# Reshaping a minibinder against a Sphingobacteriaceae thioesterase

The target is a thioesterase from Sphingobacteriaceae.

Target sequence: MEYIKKYTAKEEHINLQGNIDGLYVPYYLADCRQSFIHDVLKFDIEEEARNGIGMVLSKYNIDIFRTLKGGSKFSVSCTVSIDRNTPTLLYFKQAVTLRGKLTTRGLFSWTCRPTNGGRSFLPPSLSKQLDRLY

Starting binder sequence: MRIVGSIRDGDRKVLVLAEPNKSPRDSGPHLLHVAFDKKRDEVYLVFFYDGRLVYKPIEDPELAEELKELFRKA

Backbone model:
Amino acid sequence: MEYIKKYTAKEEHINLQGNIDGLYVPYYLADCRQSFIHDVLKFDIEEEARNGIGMVLSKYNIDIFRTLKGGSKFSVSCTVSIDRNTPTLLYFKQAVTLRGKLTTRGLFSWTCRPTNGGRSFLPPSLSKQLDRLY
Amino acid sequence: MRIVGSIRDGDRKVLVLAEPNKSPRDSGPHLLHVAFDKKRDEVYLVFFYDGRLVYKPIEDPELAEELKELFRKA
Repeated sequence: MEYIKKYTAKEEHINLQGNIDGLYVPYYLADCRQSFIHDVLKFDIEEEARNGIGMVLSKYNIDIFRTLKGGSKFSVSCTVSIDRNTPTLLYFKQAVTLRGKLTTRGLFSWTCRPTNGGRSFLPPSLSKQLDRLY
Repeated sequence: MRIVGSIRDGDRKVLVLAEPNKSPRDSGPHLLHVAFDKKRDEVYLVFFYDGRLVYKPIEDPELAEELKELFRKA
């Protein structure tokens, strides 16, 4: 199931030529991903960290194929999957689309670890939500 | 510093670096973004200040060359 949010660029992200510097795109990717984690996976990163569970970034790759212009309405998608060989490793796969064209692709991997140290693990609360999605 | 990822944006490549002893609790703001502009042969730090993207050129020639080696090895 694909989660989608729609955006129009923030005014402060638009340069004098009316273009959006491509390095602002990761901001919109992160906003969409955080909403997905909170609303779909029912995982409150800050609260879980207070409970001793840290969500840690392992990999972070973005390809920007096309810049966005100010005033454009674009969509950001987000999906999640578990690595087949390392079931504690989560992949968030994201795309930015403008008028049906792919403009950016992102792949982010995350894992959870105890904040006081220890091996990566998949919290039962996340495991249950992932099972319900698939 | 370890390379944890990259961003490709036309003729620019950004390496995303994480500090070696990063705590699991500090998953976001401890990433360093270093950009290389292939056309200009320049390296920059990239960060946010007051909600805006800022590029800061690496003025120290020795540090700049050291950072460029990361892009050659990546």

Every structure and binding effect described here is predicted by computation rather than measured.

## The first strand and the patch around target D21 and L23

The first step changes the binder's first strand with S6->V, which is predicted to boost binding greatly. Serine and valine make the same backbone hydrogen bonds to target Y60 and I62, and binder L31 loses its contact with Y60, so the contacts do not explain the gain. Valine favors strand geometry and may steady this segment as it pairs with the target. This variant becomes the current lead.

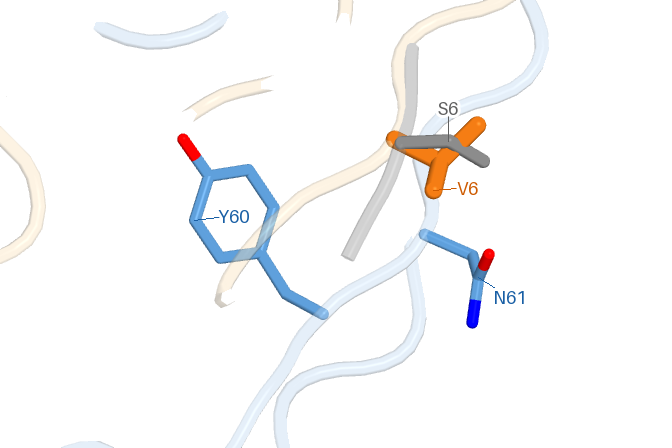
Binder S6->V beside target Y60 and N61, with the old side chain in gray, the new one in orange and target residues in blue. Throughout, dashed lines are the polar contacts of just the one model drawn; the text counts only contacts that most of the models share.

Combining D9->K, R12->F and D26->S gives a poorer predicted binder than the current lead. Binder K9 still touches target I64 and adds a hydrogen bond to T67. However, binder F12 and S26 make no lasting contacts, giving up salt bridges to target D21 and R33, respectively. Those losses may outweigh the new bond, though the changes cannot be judged separately.

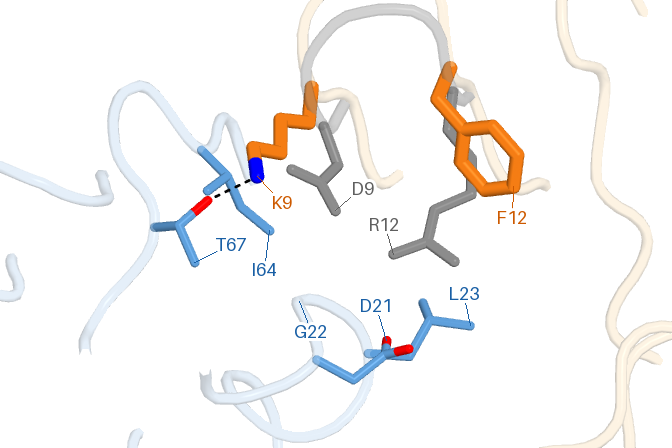
Binder D9->K and R12->F, with target D21, G22, L23, I64 and T67.

With V14->I in the binder's second strand, predicted affinity is lower. Either side chain rests against target L23, but with isoleucine present, binder I7 and R12 no longer touch that leucine. The added bulk may crowd neighbors that share a small hydrophobic surface.

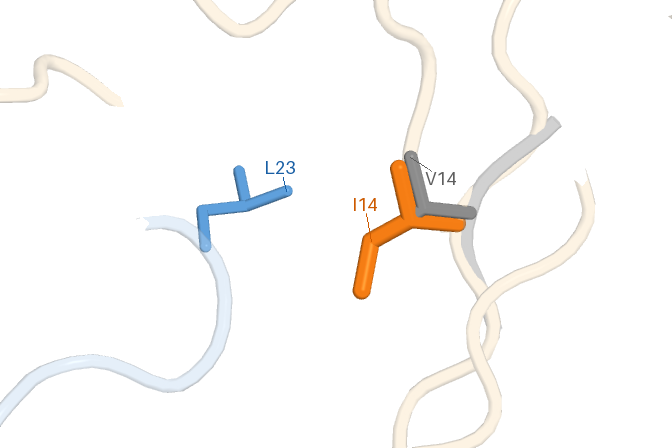
Binder V14->I next to target L23.

L53->E, in the binder's fifth strand, comes out behind in the prediction. Leucine lies against target D21, L23 and Y24, and its backbone hydrogen-bonds to Y24. Glutamate keeps only the contact with D21, placing like charges together. Lost hydrophobic contact and charge repulsion are both plausible causes.

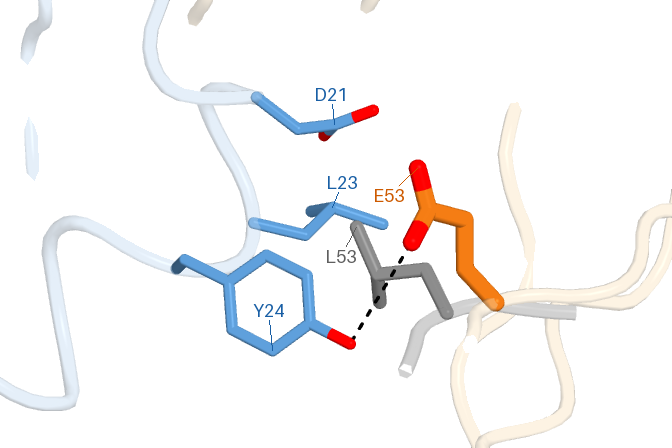
Binder L53->E among target D21, L23 and Y24.

Back on the binder's first strand, V4->W brings a large predicted loss. Tryptophan preserves the backbone pairing with target Y60 and adds contacts with L57 and S58, so nothing obvious is missing. Its large ring may be awkward to accommodate where the strands meet. Touching more of the target does not necessarily improve a design.

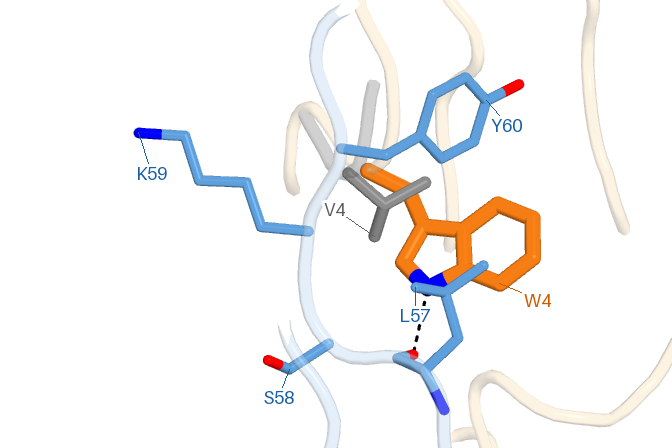
Binder V4->W alongside target L57, S58, K59 and Y60.

The change R12->D, in the binder's second strand, is predicted to diminish binding sharply. Arginine forms a salt bridge with target D21 and leans on L23, whereas aspartate holds no stable contact. A short, acidic side chain probably suits neither the negative charge nor the hydrophobic surface of this patch.

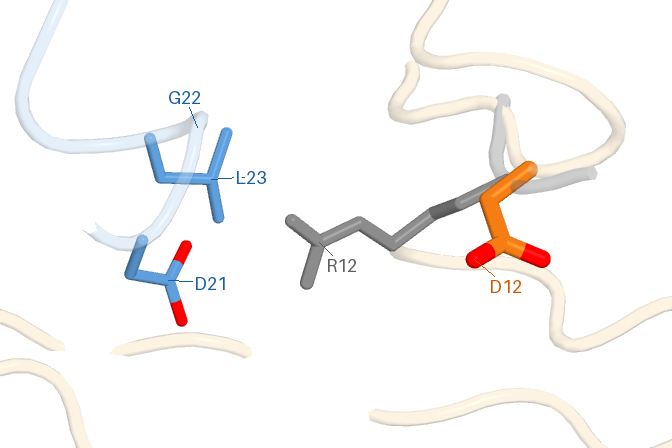
Binder R12->D near target D21, G22 and L23.

## Across the binder's sheet and toward the target helix

K56->R, in the binder's fifth strand, leaves predicted affinity essentially unchanged. Neither residue engages the target consistently, and the positive charge is preserved. A hydrogen bond appears between binder D26 and target Q34 without evident benefit. The current lead still carries only S6->V.

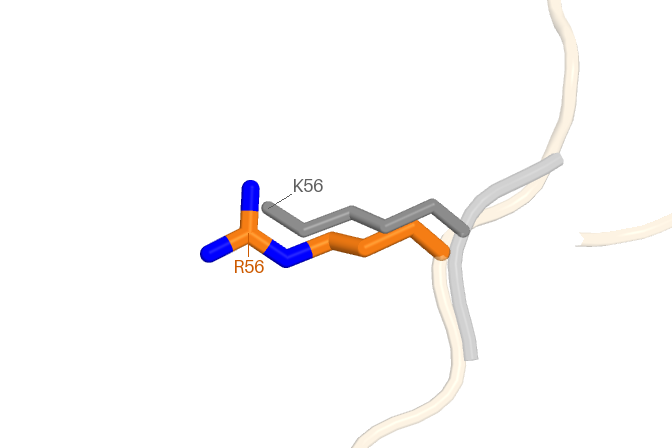
Binder K56->R, with no target residue near enough to be drawn.

The next step joins V6->G, I7->V and F48->L, producing a much poorer predicted binder. In the current lead, binder V6 pairs with the target strand, I7 meets target L23 and I62, and binder F48 lies against target Y24. The variant cannot be placed reliably on the target, so its contacts are unknown. Glycine may loosen the first strand while the smaller side chains fill less space, but no single cause is isolated.

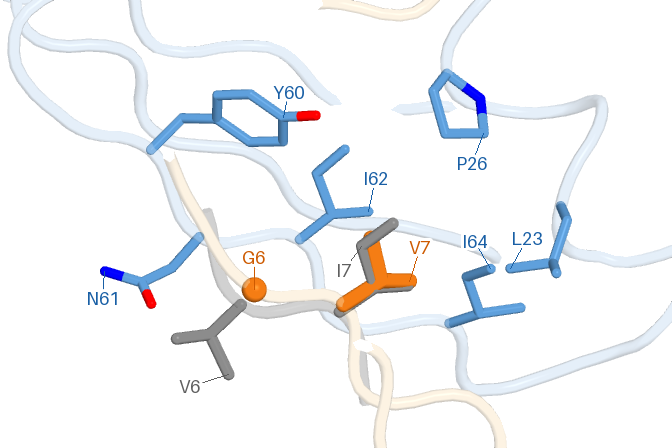
Binder V6->G and I7->V, with target L23, P26, Y60, N61, I62 and I64.

Predicted affinity is far lower with V16->E in the binder's second strand. Valine sits against the ring of target Y60, while the glutamate variant has no dependable modelled position on the target. A likely reason is the cost of taking a charge out of water and pressing it against a largely nonpolar surface.

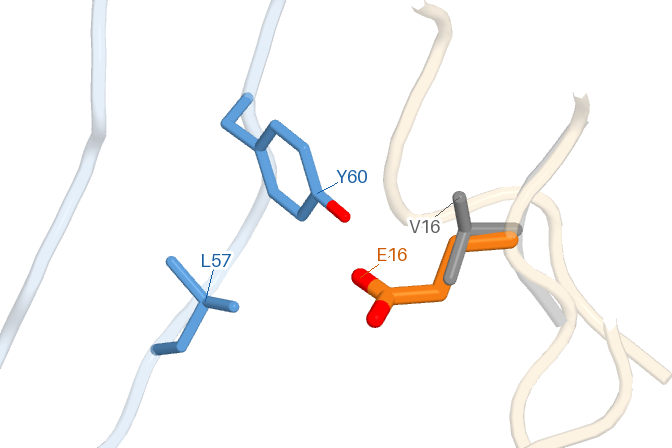
Binder V16->E, overlaid on the current lead's pose, near target L57 and Y60.

Together, the binder changes V6->Y, D9->Y and R12->D come out far behind in the prediction. Binder Y6 keeps the backbone pairing and reaches target N61, and binder Y9 touches target T67 as well as I64. Meanwhile, target D21 loses both its salbridge partner, binder R12, and its hydrogen bond to binder Y55. Since R12->D alone gives a large predicted loss, it could account for this result, leaving the effect of the tyrosines uncertain.

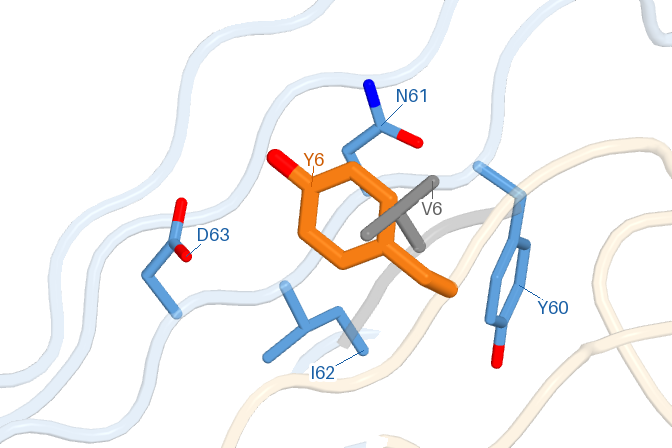
Binder V6->Y beside target Y60, N61, I62 and D63.

A step with V16->I, D26->E and R52->E in the binder yields a predicted loss. Binder I16 maintains contact with target Y60. In the loop, E26 retains the salt bridge to R33 on a target helix, while trading contact with target A30 for W110. Binder R52 touches target E12 and hydrogen-bonds to its backbone, but E52 merely grazes target Y24. That lost attachment may matter, although either of the other changes could contribute.

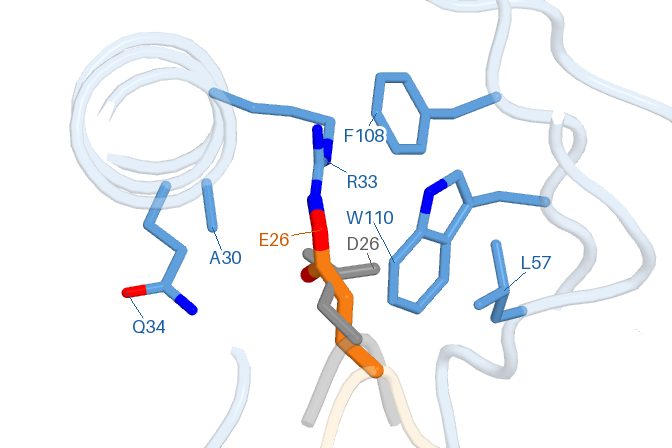
Binder D26->E, with target A30, R33, Q34, L57, F108 and W110.

On its own, I7->E in the binder's first strand is predicted to diminish binding severely. Isoleucine spans target L23 and I62, linking a helix and a strand through hydrophobic contact. With glutamate, no trustworthy arrangement of the complex emerges. As at binder position 16, the site seems poorly suited to a charge.

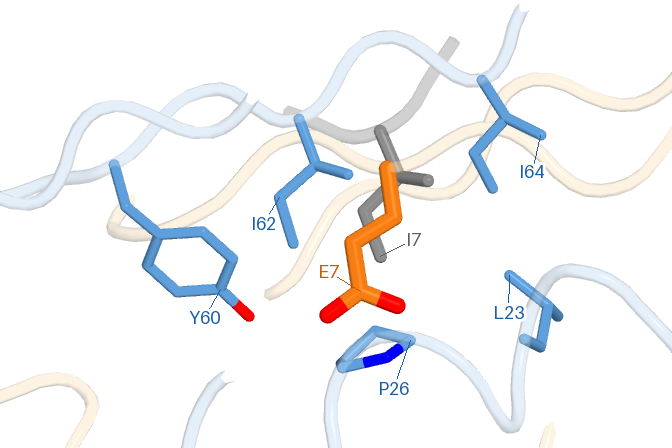
Binder I7->E, overlaid on the current lead's pose, among target L23, P26, Y60, I62 and I64.

## The outer strands and the loops

The binder changes D9->E, L53->F and E65->R deliver a predicted gain. Binder F53 stays against target L23 and Y24 but leaves D21, and the backbone hydrogen bond to Y24 now comes from binder G51. Binder E9 keeps touching target I64 without the close approach of D9 to the like-charged target D21. Position 65, in the binder's helix, has no persistent contact before or after.

An aromatic ring beside target Y24 and reduced repulsion could both help, even though binder I7, R12 and V46 lose contact with target L23. No one change can take the credit. All three join S6->V in the current lead.

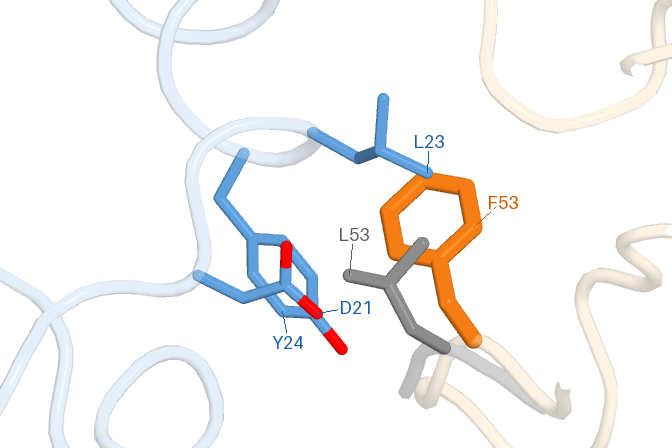
Binder L53->F next to target D21, L23 and Y24.

Against this updated lead, V4->H, V14->I and K68->R make a far poorer predicted binder. Binder H4 keeps valine's contact with target L57 and its backbone pairing with Y60, and now also presses against Y60. Binder I14 still meets target L23, and helix position 68 stays out of the interface. Elsewhere, binder R12 loses its salt bridge to target D21, and binder V16 and P24 part from target Y60 and L57, respectively. Extra bulk at positions 4 and 14 may disturb the fit, consistent with the earlier single changes there.

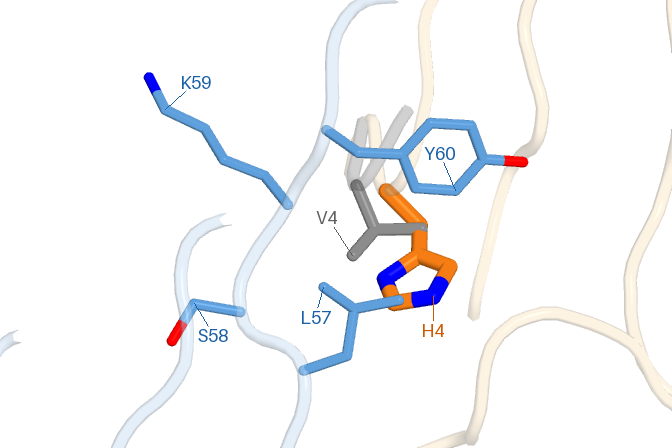
Binder V4->H alongside target L57, S58, K59 and Y60.

A large predicted loss follows E9->P, P24->R and R52->K in the binder. Beforehand, binder E9 touches target I64, binder P24 nestles against target L57 with a backbone hydrogen bond, and binder R52 only skims the surface. Afterward, the binder's placement is too uncertain to assign contacts. Proline restricts the backbone, so adding one to the strand or removing one from the loop could alter shapes the interface relies on.

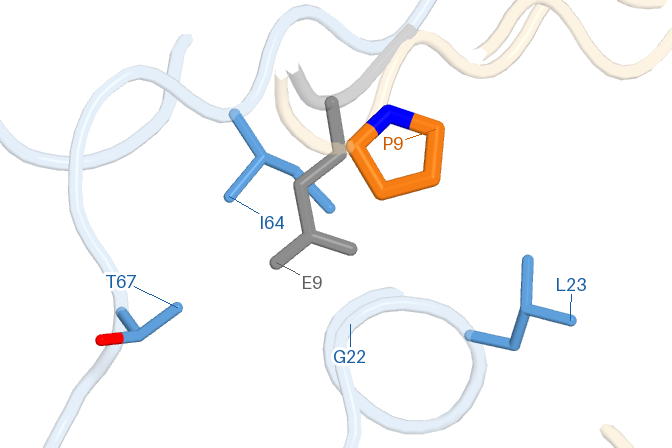
Binder E9->P near target G22, L23, I64 and T67.

With binder S23->T, R25->K and R52->E, predicted affinity is much lower. Binder T23 remains against target V56 but lacks serine's hydrogen bond to R113. Binder positions 25 and 52 make only glancing contacts either way. Nearby, binder P24 stops resting on target L57, and binder D26 loses target Q34 and W110. The loop may be sensitive even to conservative changes, though the charge reversal at position 52 could also contribute.

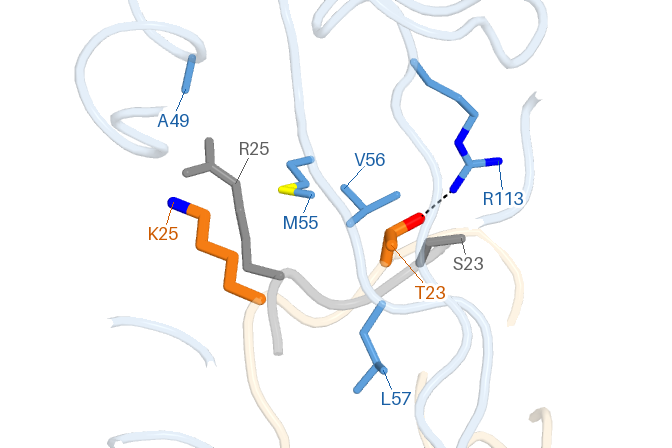
Binder S23->T and R25->K, with target A49, M55, V56, L57 and R113.

## The whole interface

The best design overall carries S6->V, D9->E, L53->F and E65->R, and is a far better predicted binder than the starting design.

Final binder sequence: MRIVGVIREGDRKVLVLAEPNKSPRDSGPHLLHVAFDKKRDEVYLVFFYDGRFVYKPIEDPELARELKELFRKA

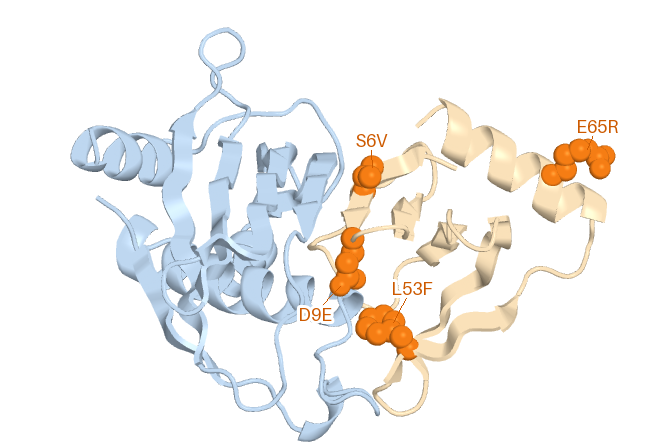
The final complex, with the target in pale blue, the binder in pale orange and side chains that differ from the start as orange spheres.

The predictions favor a binder that pairs a strand with target Y60, I62 and I64 through the backbone of binder positions 4, 6 and 8. Valine is strongly preferred to serine at position 6, probably for its strand-forming tendency. Valine also suits position 4, where both variants with rings fall well behind.

Beside that strand, the predictions favor hydrophobic side chains of fitting size: binder I7 against target I62, binder V14 against target L23 and binder V16 against target Y60. Binder F48 and F53 cover target Y24, although the advantage of F53 appears only in combination with other changes.

Polar contacts surround this center. Target D21 takes a salt bridge from binder R12 and a hydrogen bond from binder Y55. The best design also retains its loop residues S23, P24 and D26, which engage target R113, L57 and R33, respectively, though none is tested alone.

The clearest things to avoid, by these predictions, are acidic side chains at binder positions 7, 12, 16 and 53, and added bulk at positions 4 and 14. Glycine or proline in the first strand also looks risky, on the weaker evidence of combined changes.